# Reading a nanobody interface with an EthD family reductase

The target, an EthD family reductase: MSVKLTVIYDNPADPRAFEEHYRSTHVPLAGKVPGVRRAELAKVFPKEDGSPTPAYRVAELYFDEYGSAVAAIGTPEGKALLDDAQTLGRSGVKFLLCDIER

The starting binder, a nanobody (VHH): QVQLQESGGGLVQAGGSLRLSCAASGRTSSINVMGWFRQAPGKEREFVAAIHWRSGSAYDADSVKGRFAISRDNAKNTVYLQMNSLKPEDTAVYYCAADTEDILRLLQEKADYWGQGTQVTVSS

The site on the target is mostly helical. Tyr66, Gly67, Val70, Ile73 and Gly74 form a largely nonpolar surface, which continues toward Lys79, Leu82 and Gln86. Strands contribute the hydrophobic Leu5, Phe95 and Leu97.

The nanobody meets this site with framework residue Phe47 and its binding loops CDR2 and CDR3. Residues are numbered sequentially along each chain, without an antibody numbering scheme. Every structure and outcome here is computed, and none is measured in the laboratory.

## Trial 1

Binder Tyr59 in CDR2 rests on target Tyr66, Gly67 and Val70. In CDR3, Leu104 touches target Leu5, Ile73, Phe95 and Leu97, while Gln108 and Glu109 meet target Leu82 and Lys79, respectively. What happens with Y59F, L104F, Q108E and E109L together?

Prediction: The combination is strongly disfavored by the calculation, which finds no reliable bound arrangement. A rigid ring at 104 might crowd the strands, but the lost hydroxyl and relocated charge could also matter. The starting design remains the baseline, the best so far.

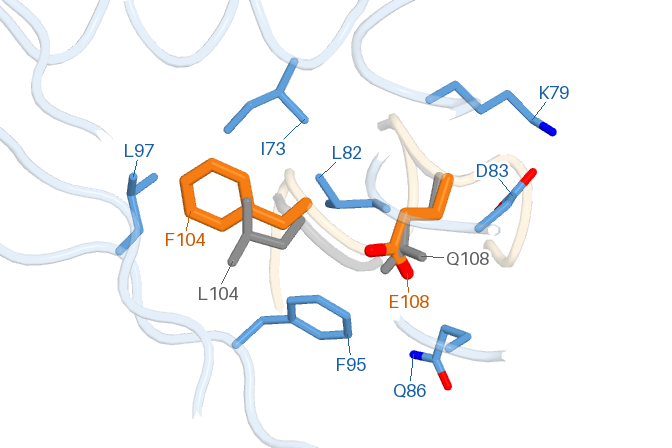
L104F and Q108E are laid onto the earlier pose, with old side chains gray, new ones orange, and target residues, including Ile73, Leu82 and Phe95, blue. These views use one predicted model apiece and draw its polar contacts as dashes; the text follows the consensus of the predictions, so the two can differ.

## Trial 2

Binder Ile103 contacts target Val70, and binder Leu107 spans Val70 and Ile73. Can I103V and L107A trim them while L104F enlarges the side chain facing the strands and E109R reverses the charge beside target Lys79?

Prediction: Affinity is expected to fall sharply, and the baseline stands. The binder's placement becomes uncertain. Shorter side chains may leave the helix poorly covered, although no replacement is tested alone.

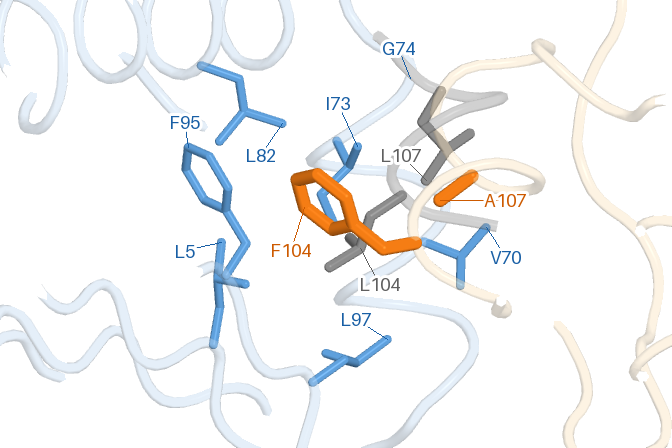
L104F and L107A appear with target Val70, Ile73, Phe95 and Leu97.

## Trial 3

Binder Tyr59 lies across target Tyr66, Gly67 and Val70. How does Y59L, a hydrophobic side chain without the ring or hydroxyl, compare?

Prediction: This single replacement is predicted to destabilize the complex greatly and is dropped. No dependable pose emerges. Glycine exposes a flat stretch of helix backbone, which a broad tyrosine plausibly covers better than a branched leucine.

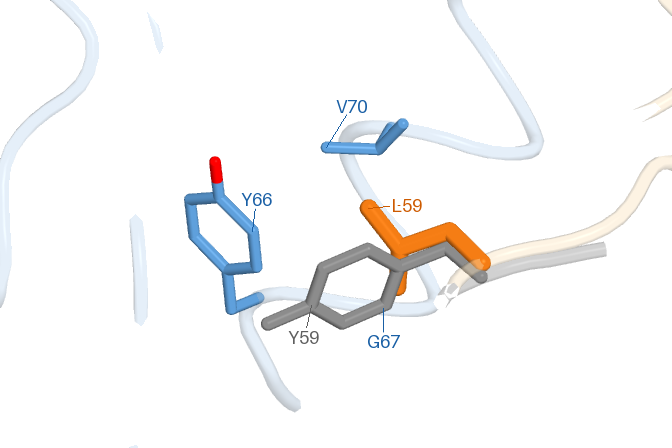
Y59L is shown beside target Tyr66, Gly67 and Val70.

## Trial 4

Binder His52 hydrogen-bonds to target Tyr66, while binder Tyr59, Leu104 and Leu107 cover the nonpolar surface around target Val70 and Ile73. What follows from H52W, Y59H, L104K and L107P?

Prediction: The calculation heavily disfavors the set and cannot place it with confidence, so the baseline holds. Burying lysine's charge is generally costly, and proline restricts the backbone; either could contribute.

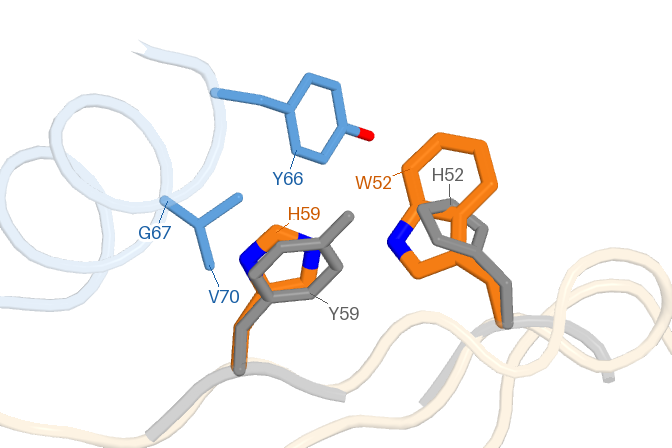
Y59H and H52W are overlaid on the earlier pose near target Tyr66, Gly67 and Val70.

## Trial 5

Binder Gln108 holds a polar side chain against target Leu82. What does Q108M, similar in length but nonpolar, do here?

Prediction: It is expected to enhance affinity and joins the baseline. Met108 keeps target Leu82 and also reaches Gln86 and Phe95, although binder Leu104 loses touch with target Leu97. The flexible thioether probably fits this hydrophobic surface without the cost of stripping water from an amide.

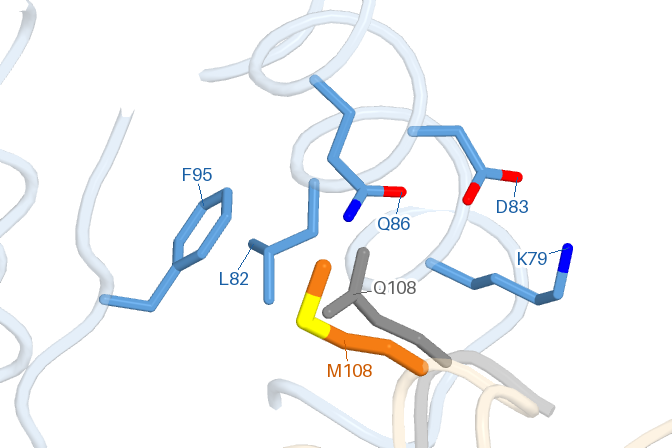
Q108M is drawn among target Leu82, Gln86 and Phe95.

## Trial 6

Binder Glu109 lies against the positively charged target Lys79. What if E109Q removes the negative charge while keeping the shape?

Prediction: The replacement is predicted to stabilize the complex and is carried forward with Met108. Gln109 still lies against target Lys79, so the contacts do not explain the gain. A neutral amide may be easier to bury partly; neighboring opposite charges need not form a useful salt bridge.

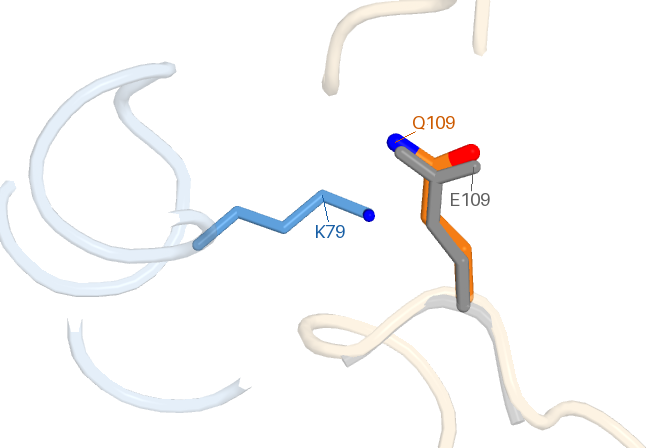
E109Q appears next to target Lys79.

## Trial 7

Binder Tyr59, Ile103 and Leu107 converge on target Val70, and binder Leu104 reaches the strands. How do Y59S, I103L, L104I and L107F fare?

Prediction: They are strongly disfavored by the calculation and set aside, with no trustworthy pose. Losing Tyr59 may be enough, given trial 3, though reshaping the CDR3 side chains could add to it.

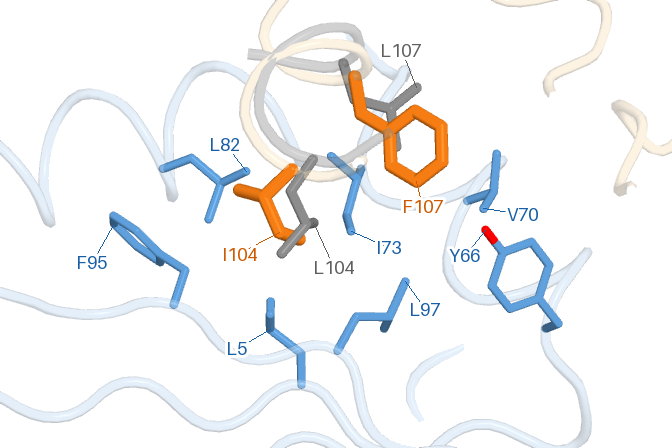
L104I and L107F are shown with target Leu5, Val70, Ile73 and Phe95.

## Trial 8

Binder Leu104 touches target Leu5, Ile73 and Phe95, and in this comparison Leu97 too, a contact that comes and goes. Does the unbranched side chain of L104M make a difference?

Prediction: Expected affinity is about the same, and the baseline keeps leucine. Met104 contacts target Leu5, Ile73 and Leu97 but not Phe95. The pocket seems to accept a flexible hydrophobic residue of similar volume.

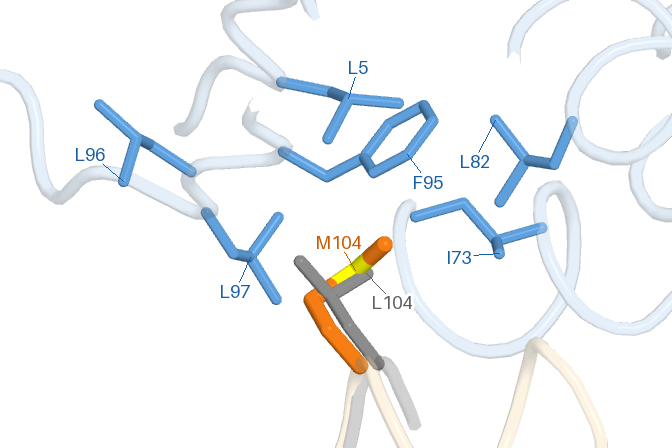
L104M is drawn with target Leu5, Ile73, Phe95 and Leu97.

## Trial 9

Binder Ser29, in the CDR1 loop, makes no persistent contact with the target. What comes of giving its backbone more freedom with S29G?

Prediction: The calculation is essentially indifferent, so serine stays. Gly29 forms no lasting contact either, which probably explains the lack of effect.

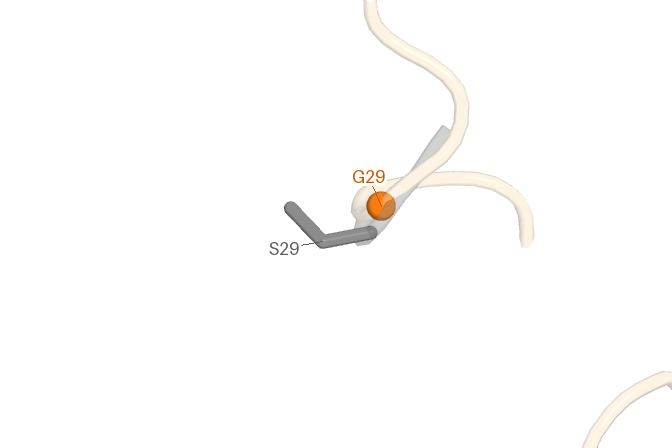
S29G is shown with no target residue near enough to draw.

## Trial 10

Consider again binder Tyr59, Ile103 and Leu107 around target Val70, and binder Leu104 against the strands. What is the effect of Y59A, I103Y, L104Y and L107Q?

Prediction: A large loss of affinity is expected, and the baseline is retained. The model settles on no convincing complex. The missing ring at 59, added bulk at 103 and 104, and polarity at 107 are all possible causes.

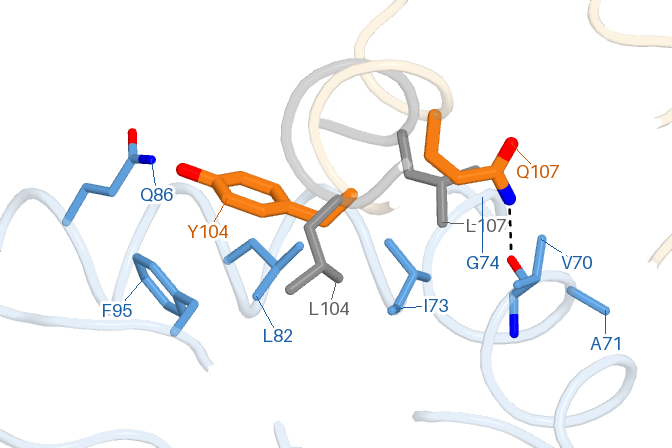
L104Y and L107Q appear near target Val70, Ile73 and Phe95.

## Trial 11

Those same binder residues cover target Val70, Ile73 and the strands. Suppose Y59N puts a small amide in CDR2 while I103Y, L104Y and L107F bring rings into CDR3. How does the complex respond?

Prediction: Severe destabilization is predicted, with no well-defined pose, and nothing is kept. The rings may be too bulky, but the loss of Tyr59 confounds that reading.

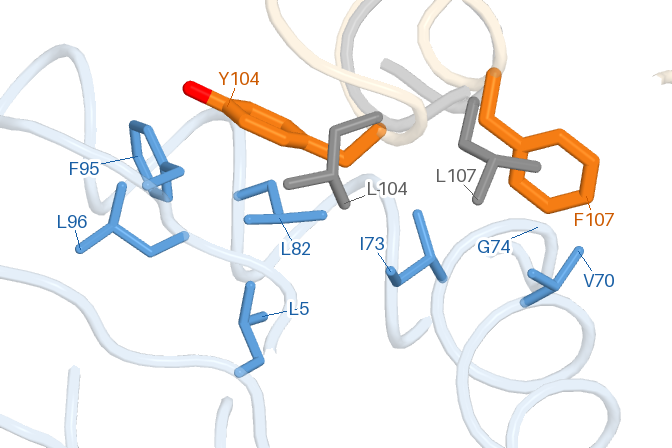
L104Y and L107F are drawn beside target Leu5, Val70, Ile73 and Phe95.

## Trial 12

Binder Ile103 and Leu107 touch target Val70, binder Gln109 meets target Lys79, and binder Lys110 only grazes target Gln86. Where do I103L, L107F, Q109V and K110D lead?

Prediction: The calculation disfavors them by a wide margin and leaves the docking unresolved; the baseline is unchanged. Since Tyr59 is intact, CDR3 changes alone can undo the modelled interface, perhaps through altered packing or the charge reversal.

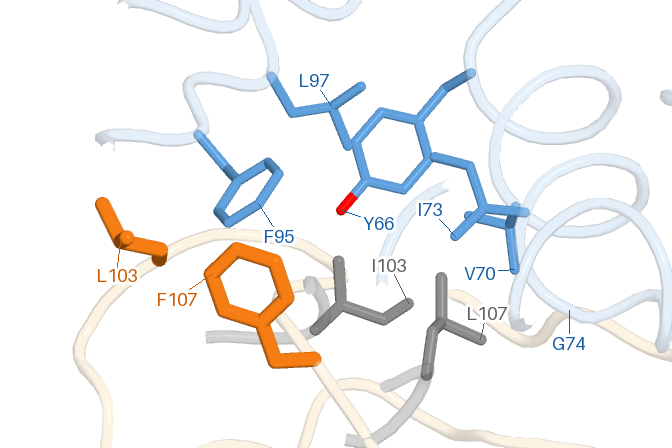
L107F and I103L are superimposed on the earlier pose with target Tyr66, Val70 and Ile73.

## Trial 13

Binder Met108 contacts target Leu82, Gln86 and Phe95, while binder Tyr59, Ile103 and Leu107 surround target Val70. What happens when Y59A, I103V, L107N and M108A make each smaller?

Prediction: These replacements are expected to reduce affinity greatly and are discarded. There is no reliable structure to inspect, but lost nonpolar surface is a reasonable explanation.

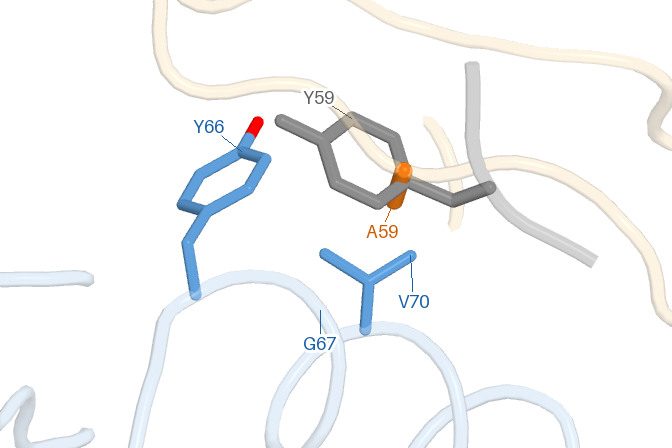
Y59A is shown against target Tyr66, Gly67 and Val70.

## Trial 14

At the same binder positions, facing target Val70 and Leu82, Y59H keeps a ring, I103V and L107I stay aliphatic, and M108Q restores the starting residue. How does this set compare with the baseline?

Prediction: It is predicted to destabilize the complex markedly, yields no credible pose, and is not adopted. Reverting 108 presumably gives up the gain of trial 5, and the other residues may not reproduce the shapes they replace.

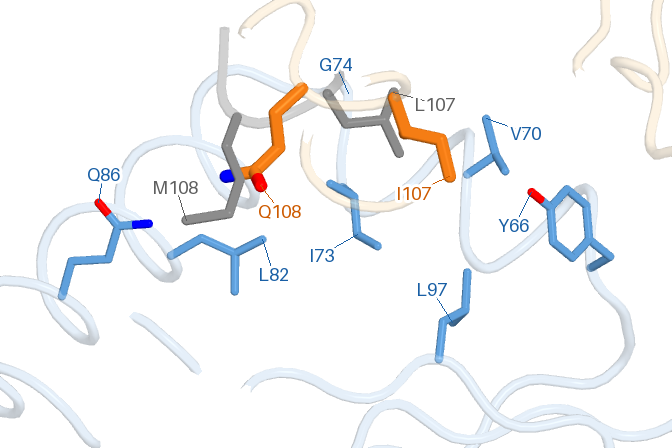
L107I and M108Q appear with target Val70, Ile73, Leu82 and Gln86.

## Trial 15

Binder His52 hydrogen-bonds to target Tyr66, whereas binder Arg54 and Ser55 in CDR2 and Ala111 in CDR3 have no consistent target partner. What do H52F, R54K, S55D and A111S bring?

Prediction: The set is favored by the calculation, and all four enter the baseline. Phe52 packs against target Tyr66 in place of the hydrogen bond, while the other three still make no regular contact. Aromatic packing is a plausible source of the gain, but no variant isolates it.

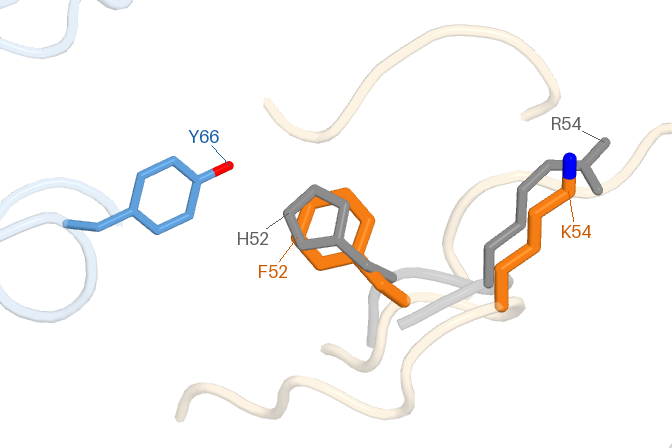
H52F and R54K are drawn with target Tyr66.

## Trial 16

Binder Phe52 and Ile103 now both touch target Tyr66, with Ile103 also on Val70. Binder Leu104 meets target Leu5, Ile73 and Phe95, and binder Leu107 spans Val70 and Ile73. What results from F52T, I103Y, L104T and L107Y?

Prediction: Affinity is expected to drop steeply, and the baseline stays. The binding geometry is left in doubt. Threonines may underfill their sites while tyrosines crowd the helix, though these effects cannot be separated.

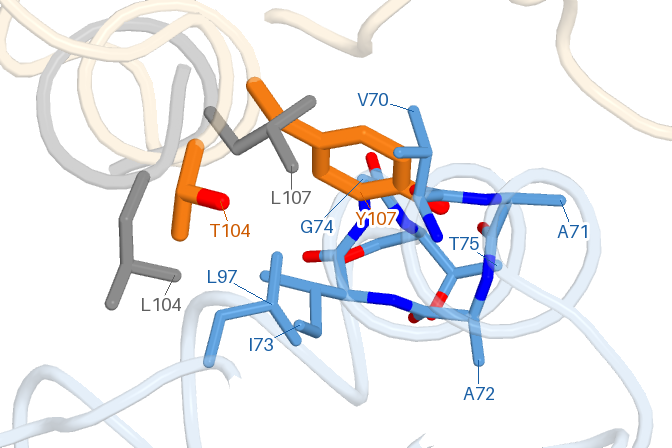
L104T and L107Y are laid onto the earlier pose near target Val70, Ile73 and Leu97.

## The resulting design

The best design overall comes from trial 15 and carries H52F, R54K, S55D, Q108M, E109Q and A111S. The calculation strongly favors it over the start and models its interface with confidence.

Its sequence: QVQLQESGGGLVQAGGSLRLSCAASGRTSSINVMGWFRQAPGKEREFVAAIFWKDGSAYDADSVKGRFAISRDNAKNTVYLQMNSLKPEDTAVYYCAADTEDILRLLMQKSDYWGQGTQVTVSS

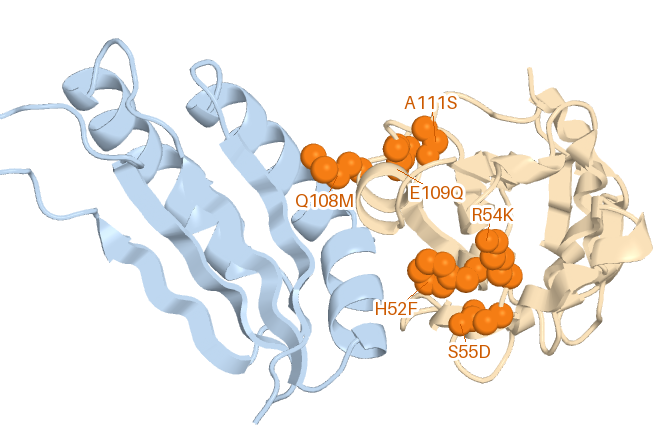
The whole final complex shows the target in pale blue and the binder in pale orange, with side chains that differ from the start as orange spheres.

## What does this target want from a binder?

The predictions favor closely fitted nonpolar coverage of the helices and adjoining strands. In CDR2, that means Tyr59 over target Tyr66, Gly67 and Val70, where leucine is a poor substitute. Binder Phe52 beside target Tyr66 is also favored, though only as part of a group. The framework adds Phe47 on target Val70 and Gly74, and Glu46 on target Pro76, neither of them varied.

In CDR3, the favored design keeps the medium-sized aliphatic Ile103, Leu104 and Leu107 around target Val70, Ile73 and the strands, with methionine tolerated at 104. The best-isolated predicted gains come from a flexible hydrophobic methionine at 108, reaching target Leu82, Gln86 and Phe95, and a neutral glutamine at 109 beside target Lys79.

The predictions argue against giving up Tyr59 or rebuilding several contact residues at once. Every combination that alters binder position 103, 104 or 107 is strongly disfavored, whether it brings larger, smaller or more polar side chains, although the share of each replacement remains unknown.